Target, the ribosomal silencing factor RsfS from an unclassified Planctomycetota bacterium: MTPRQLALLAAEVCDEKKAKEIIVLDVRKITTISDYFIVCSTTNERQARAIAEGMRMRMKELGRREMGVEGIEDARWVLQDFGDIVLHIFHESQREFYDIEGLWADAKQVRWKKASKKS

Starting binder, a 114-residue nanobody: QVQLVESGGGLVQAGGSLRLSCAASGSTSGINSMGWYRQAPGKQRELVAAINRYGRTKYADSVKGRFTLSRDNAKNTVYLQMNSLKPEDTAVYYCNVKSYVFYWGQGTQVTVSS

Folding the sequences together gives this model.
Amino acid sequence: MTPRQLALLAAEVCDEKKAKEIIVLDVRKITTISDYFIVCSTTNERQARAIAEGMRMRMKELGRREMGVEGIEDARWVLQDFGDIVLHIFHESQREFYDIEGLWADAKQVRWKKASKKS
Amino acid sequence: QVQLVESGGGLVQAGGSLRLSCAASGSTSGINSMGWYRQAPGKQRELVAAINRYGRTKYADSVKGRFTLSRDNAKNTVYLQMNSLKPEDTAVYYCNVKSYVFYWGQGTQVTVSS
């Protein structure tokens, strides 16, 4: 599974958990840390934990290791690092404070919603 | 890579003041926010204060009105002015920088005696 395919899977996990404002960013020309960032917003800590756990389980099924997780305790900005991709989960009240779209405005957005029709 | 240098901790009597400092160096162009977390023995690490790249700040309810976070953008340095300190403020204080990943300082002990 390519890094791009992993990013689309992460967006699907966020969508299944009812996250809002889901975007996929191609950061390969911006940083060497990862290939893609997936960003979403949540309304509560339980939702953020459900997304992070769901993503960990999906990656484990693919034989991929979670390399790190930050911020899960208060769920304001959760960073879940899988190497090729990084999942960013924001409480909706914090999304504007950090202004991730502005910070990474030079990154190309990747369309992901057409994959959600597959069942 | 971001490197963090913290200073300013120590022992102080209740009602006293301390000023913490954290300087970031290295690959600082991607820094989104800087701030401070703290961890008391037996407790989870909690946010104390953060400042975003636009200079807007936020504080934990327990420190609002007593602590002031400021940033010198030219030096990539944040300062935490801690006034009216209480024994409950006793903790290890960690500088935190959020960029493409999170970076943490080594921690500095703050002890507030009654």
């Amino acid at each position: 599974m390519t890094p791009r395919q992993l990013a689309l899977l992460a967006a699907e996990v966020c969508d299944e958990k009812k996250a809002k404002e889901i975007i996929v960013l191609d950061v390969r020309k911006i940083t060497t840390i990862s290939d893609y960032f997936i960003v979403c917003s949540t309304t509560n800590e339980r939702q953020a934990r459900a997304i992070a756990e769901g993503m960990r389980m999906r990656m484990k099924e693919l034989g991929r290791r979670e390399m790190g997780v930050e911020g899960i305790e208060d769920a304001r900005w959760v960073l879940q690092d899988f190497g090729d991709i990084v999942l960013h989960i924001f409480h909706e009240s914090q999304r504007e404070f950090y202004d991730i779209e502005g910070l990474w405005a030079d990154a190309k957005q990747v369309r992901w919603k057409k994959a959600s029709k597959k069942s | 890579q971001v490197q963090l240098v913290e200073s300013g901790g120590g022992l102080v009597q209740a009602g006293g003041s301390l000023r913490l400092s954290c300087a970031a160096s290295g690959s600082t162009s991607g820094i989104n926010s800087m701030g401070w977390y703290r961890q008391a023995p037996g407790k989870q690490r909690e946010l104390v204060a953060a400042i975003n790249r636009y200079g807007r700040t936020k504080y934990a309810d327990s420190v609002k009105g007593r602590f002031t976070l400021s940033r010198d953008n030219a030096k990539n340095t944040v300062y935490l002015q801690m006034n009216s300190l209480k024994p409950e403020d006793t903790a290890v204080y960690y500088c935190n920088v959020k960029s493409y990943v999170f970076y943490w300082g080594q921690g500095t002990q703050v002890t507030v005696s009654s």

The site spans a helical stretch of RsfS, including Phe97, Tyr98 and Leu103, and a neighbouring sheet carrying Glu70, Trp77 and Leu79. The nanobody's CDR1 and CDR2 mainly face the helical part, while CDR3 reaches across the sheet toward target Ile33. Numbering is sequential along each chain and follows no antibody scheme.

All structures and binding outcomes here are computed, not measured. Each design makes one binder edit to the baseline, the best design so far.

## Design 1: Arg56→Lys

Arg56→Lys in CDR2 is predicted to be tolerated. Both side chains rest against target Phe97, so a long, positively charged residue appears to serve with or without arginine's guanidinium group. With nothing gained, the baseline keeps Arg56.

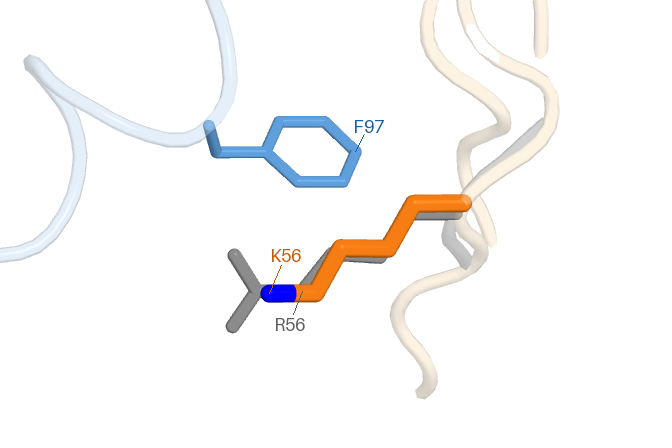
Binder Arg56→Lys beside target Phe97, with the old side chain gray, the new one orange and the target blue. Dashes in these pictures mark polar contacts in a single prediction; only those that persist from model to model count as bonds in the text.

## Design 2: Asn52→Leu

Asn52→Leu, also in CDR2, is expected to reduce affinity sharply. Asparagine lies against target Phe97 and hydrogen bonds to its backbone, whereas the leucine variant has no reliably modelled binding mode. Leucine is similar in size but cannot make that bond, which may explain the loss. Asn52 stays.

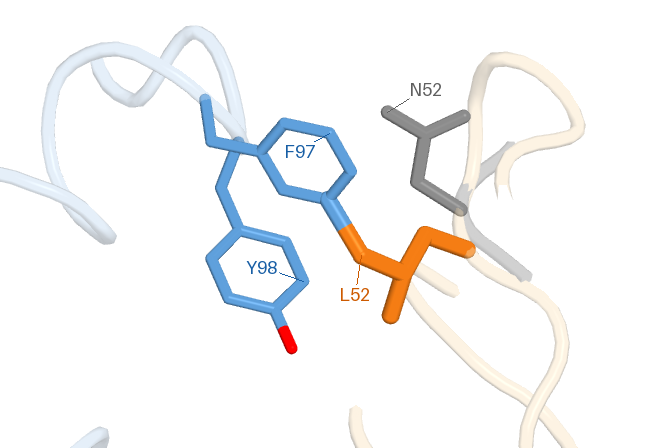
Binder Asn52→Leu with target Phe97 and Tyr98.

## Design 3: Val101→Trp

In CDR3, Val101→Trp is expected to enhance affinity. Valine touches only target Ile33, while tryptophan spreads over Gly68, Val69, Glu70, Leu79 and Asp81 on the target's sheet. Its broad ring probably covers surface that valine cannot reach. A like-charge encounter between binder Lys58 and target Arg76 also disappears. Trp101 joins the baseline.

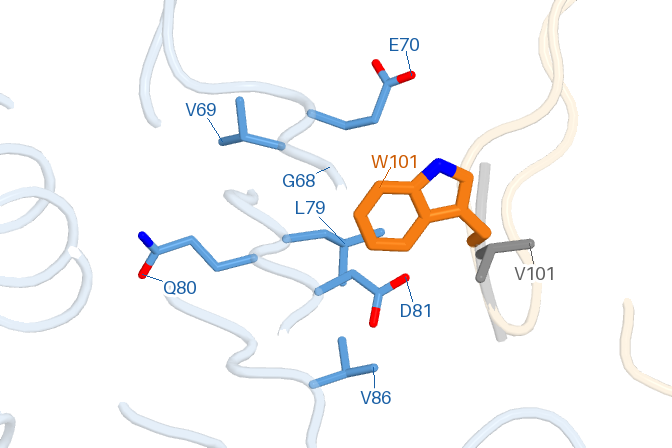
Binder Val101→Trp among target residues including Gly68, Val69, Glu70, Leu79 and Asp81.

## Design 4: Asn32→Tyr

The CDR1 edit Asn32→Tyr is predicted to be severely damaging. Asparagine nestles against target Tyr98 and Leu103 and hydrogen bonds to the Tyr98 backbone. With tyrosine, no convincing complex emerges, possibly because the ring is too large for this space. The edit is dropped.

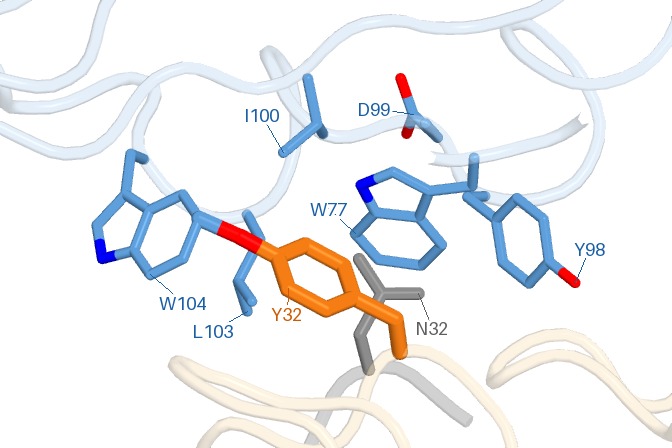
Binder Asn32→Tyr near target Trp77, Tyr98 and Leu103.

## Design 5: Asn32→Gly

Asn32→Gly is predicted to leave affinity about unchanged. Glycine gives up the hydrogen bond and only grazes target Leu103. Binder Arg53 also loses its bonds to the backbone of target Tyr98 and Asp99, and binder Tyr100 loses contact with target Ile33.

The contacts do not explain why these losses cost so little, but the result suggests that tyrosine's problem is bulk more than a missing bond. The baseline retains Asn32.

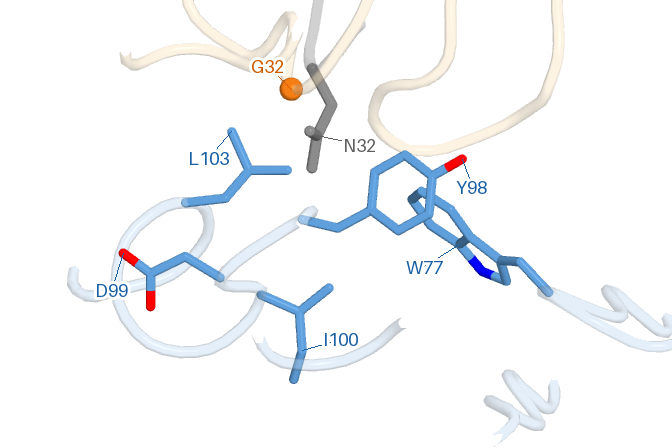
Binder Asn32→Gly with target Trp77, Tyr98, Asp99 and Leu103.

## Design 6: Phe102→Ile

A large drop in affinity is expected from Phe102→Ile in CDR3. The phenyl ring sits on target Glu70, Trp77 and Leu79, and the isoleucine variant cannot be placed on the target with confidence. A shorter, branched side chain may be a poor substitute for that flat face. Phe102 remains.

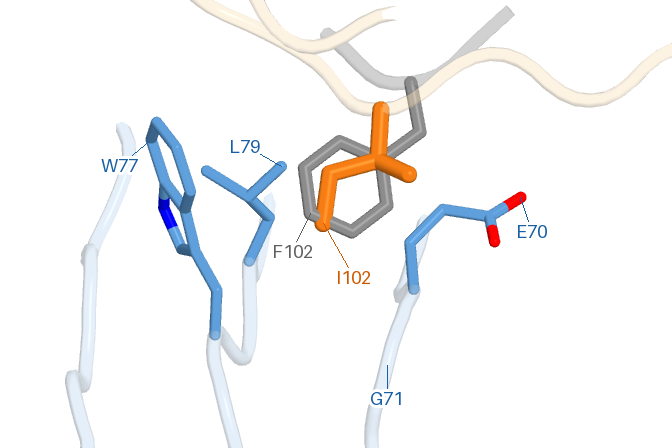
Binder Phe102→Ile against target Glu70, Gly71, Trp77 and Leu79.

## Design 7: Arg53→Phe

Arg53→Phe in CDR2 is predicted to be strongly advantageous. Arginine forms a salt bridge with target Asp99, hydrogen bonds to the backbone of Tyr98 and Asp99, and touches Gly102 and Leu103. Phenylalanine loses all those polar links and lies against target Asp99, Gly102 and Leu103.

Glycine leaves room on a helix surface for a ring, and the adjacent leucine offers a nonpolar partner. Covering this patch is probably worth more than polar bonds that must compete with water. Phe53 is carried forward alongside Trp101.

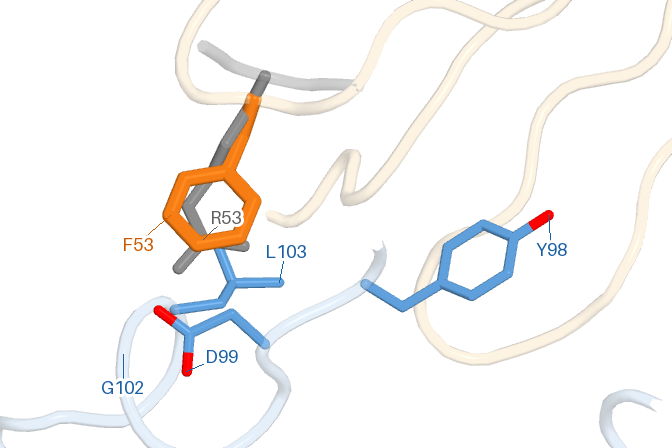
Binder Arg53→Phe over target Tyr98, Asp99, Gly102 and Leu103.

## Design 8: Phe102→Leu

Phe102→Leu is predicted to be highly damaging. The ring's contacts with target Glu70, Trp77 and Leu79 give way to a complex too uncertain to interpret. Leucine branches farther from the backbone than isoleucine, so the branch point alone seems not to be the issue. The baseline is unchanged.

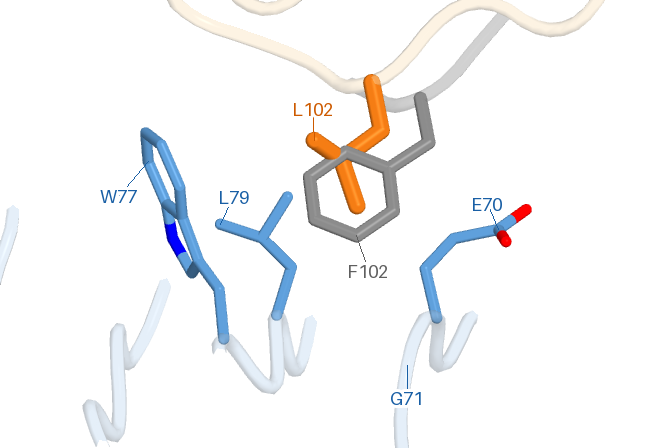
Binder Phe102→Leu beside target Glu70, Trp77 and Leu79.

## Design 9: Phe102→Met

With Phe102→Met, affinity is expected to fall steeply. Methionine still reaches target Glu70 and Leu79 but misses Trp77, and binder Phe53 loses contact with target Asp99 and Gly102. Taken together, the three aliphatic replacements suggest that this position needs an aromatic ring against target Trp77. Phe102 is kept.

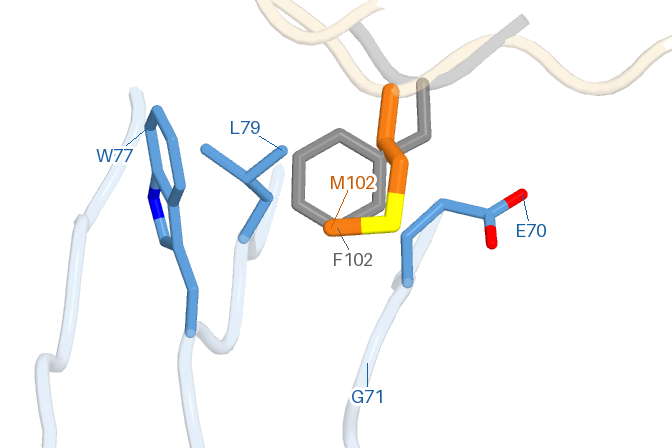
Binder Phe102→Met near target Glu70, Trp77 and Leu79.

## Design 10: Asn32→Arg

Asn32→Arg is expected to reduce affinity greatly. Arginine gains a salt bridge with target Asp99 and still touches Leu103, but abandons Trp77 and Tyr98, including the backbone hydrogen bond. Binder Phe53 again comes away from target Asp99 and Gly102.

New contacts from binder Tyr100 to target Ile30, and from binder Trp104 to target Glu70, do not compensate. Position 32 appears to accept small residues and reject large ones, so asparagine stays.

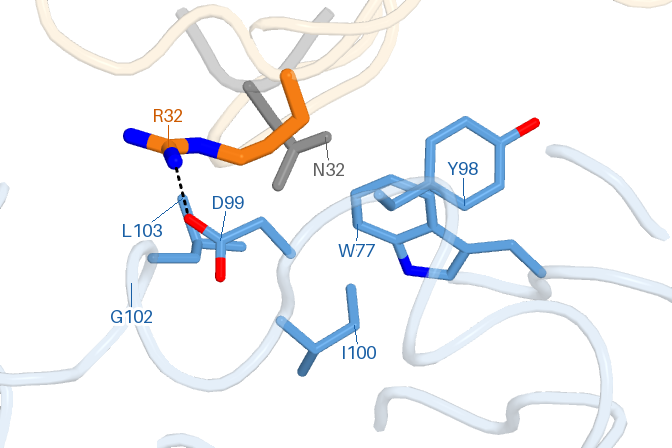
Binder Asn32→Arg with target Trp77, Tyr98, Asp99, Gly102 and Leu103.

## Design 11: Gly30→Tyr

Gly30→Tyr in CDR1 is predicted to be advantageous. Glycine only brushes target Leu103 and Trp104, while tyrosine settles against both and adds Ile30. The ring likely fills a vacant space on this hydrophobic patch. Binder Trp101 also gains a hydrogen bond to target Glu70. Tyr30 enters the baseline.

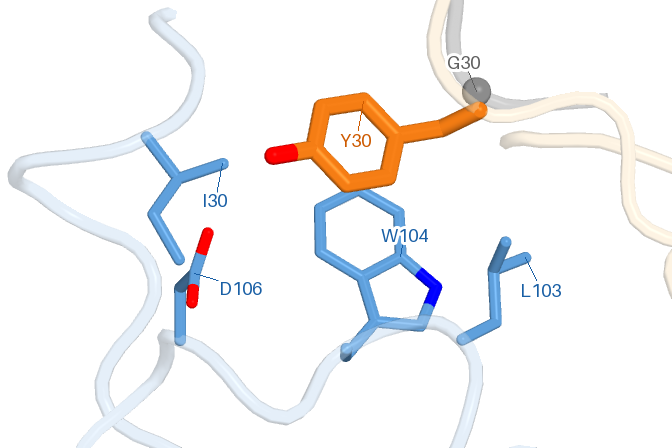
Binder Gly30→Tyr among target Ile30, Leu103, Trp104 and Asp106.

## Design 12: Tyr100→Arg

Little change in affinity is expected from Tyr100→Arg in CDR3. Tyrosine contacts target Thr31, Ile33 and Trp104. Arginine keeps only Ile33 of these, but adds a hydrogen bond to target Ser34 and a salt bridge with Asp81. The polar gains seem to offset the lost packing, and the baseline keeps Tyr100.

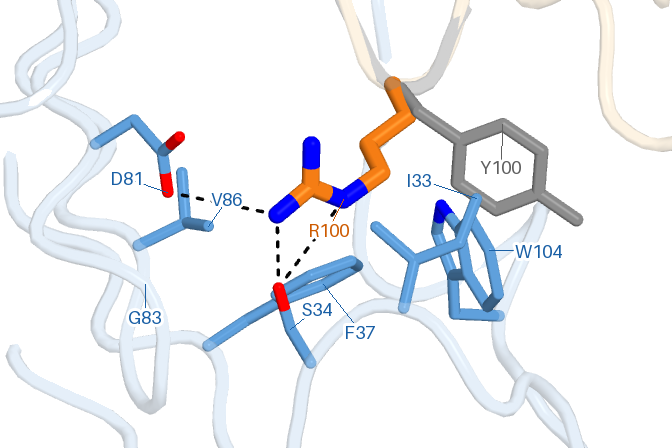
Binder Tyr100→Arg near target Ile33, Ser34, Asp81 and Trp104.

## Design 13: Lys98→Phe

Lys98→Phe, in CDR3, is predicted to do major damage to binding. Lysine lies against target Trp77 and Tyr98, and the phenylalanine variant yields no dependable bound structure. A slim, flexible chain with a positive tip can suit aromatic neighbours, where a rigid ring may not fit. The binder keeps Lys98.

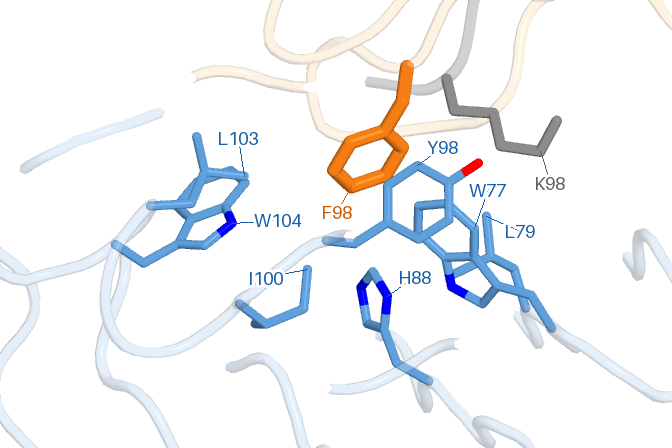
Binder Lys98→Phe among target residues including Trp77, Leu79, His88 and Tyr98.

## Design 14: Tyr100→Phe

Tyr100→Phe is predicted to be tolerated. Phenylalanine keeps target Thr31, Ile33 and Trp104 and adds Ile30 and Phe37, while the hydrogen bond to target Glu70 passes from binder Trp101 to binder Trp104. The hydroxyl looks dispensable, but the extra contacts bring no clear benefit, so tyrosine remains.

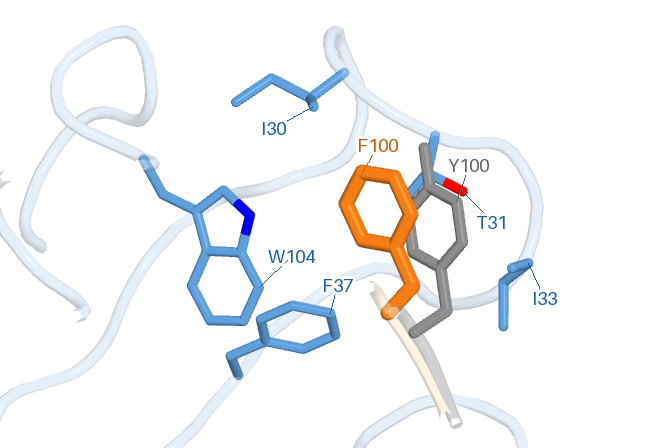
Binder Tyr100→Phe with target Ile30, Thr31, Ile33, Phe37 and Trp104.

## Design 15: Thr57→Val

In CDR2, Thr57→Val is expected to be neutral for affinity. Either residue only skims target Phe97, although binder Arg56 regains contact with that ring in the variant. Swapping a hydroxyl for a methyl probably matters little at the rim of the interface. Thr57 is retained.

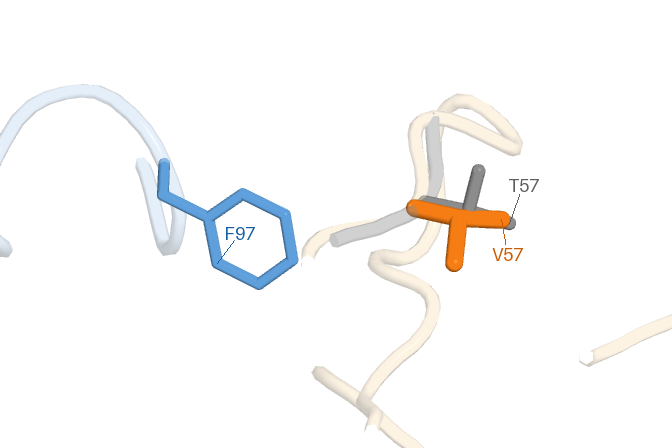
Binder Thr57→Val next to target Phe97.

## Design 16: Ala50→Phe

The CDR2 edit Ala50→Phe is expected to reduce affinity drastically. Alanine's methyl group already meets target Phe97, and with phenylalanine no credible binding arrangement is found. The added ring probably claims space that the target's own ring needs. Ala50 stays.

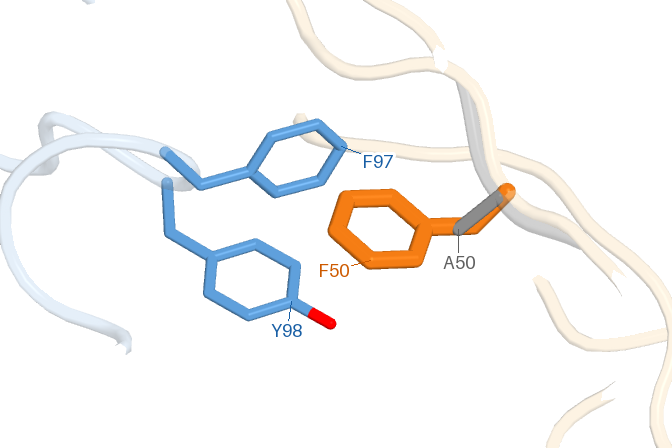
Binder Ala50→Phe with target Phe97 and Tyr98, the variant laid onto the earlier design's pose.

## The resulting design

The best overall is design 11, which combines Gly30→Tyr, Arg53→Phe and Val101→Trp. It has a confidently modelled interface and is predicted to bind far better than the starting nanobody.

Its sequence: QVQLVESGGGLVQAGGSLRLSCAASGSTSYINSMGWYRQAPGKQRELVAAINFYGRTKYADSVKGRFTLSRDNAKNTVYLQMNSLKPEDTAVYYCNVKSYWFYWGQGTQVTVSS

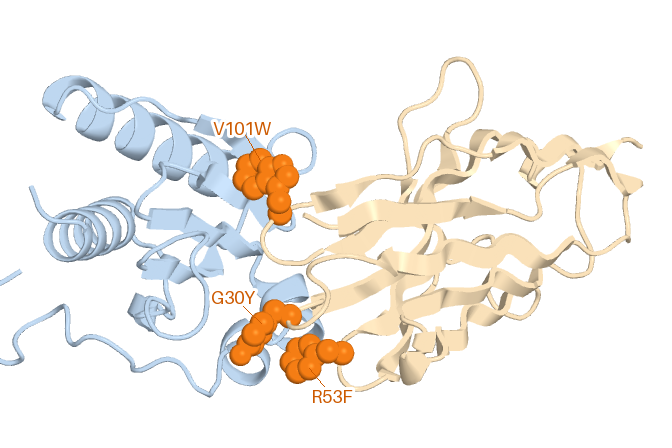
The whole final complex, with the target pale blue, the binder pale orange and the side chains that differ from the start as orange spheres.

## What RsfS wants from a binder

The predictions favor aromatic rings on the target's open patches. Binder Tyr30 covers target Ile30, Leu103 and Trp104; binder Phe53 lies over target Asp99, Gly102 and Leu103; and binder Trp101 spreads across the sheet around target Glu70 and Leu79. Binder Phe102 should keep its ring against target Trp77, since isoleucine, leucine and methionine all fare much worse.

Around target Trp77, Phe97 and Tyr98, the predictions favor small or slender side chains. That means a small residue at binder position 32, alanine at 50, a backbone-bonding asparagine at 52 and lysine at 98. Binder positions 56 and 57 accept conservative swaps, and position 100 accepts tyrosine, phenylalanine or arginine.

The edits to avoid are those that add bulk at binder positions 32, 50 or 98, make position 52 nonpolar, or pursue a salt bridge with target Asp99 at the expense of the aromatic packing beside it.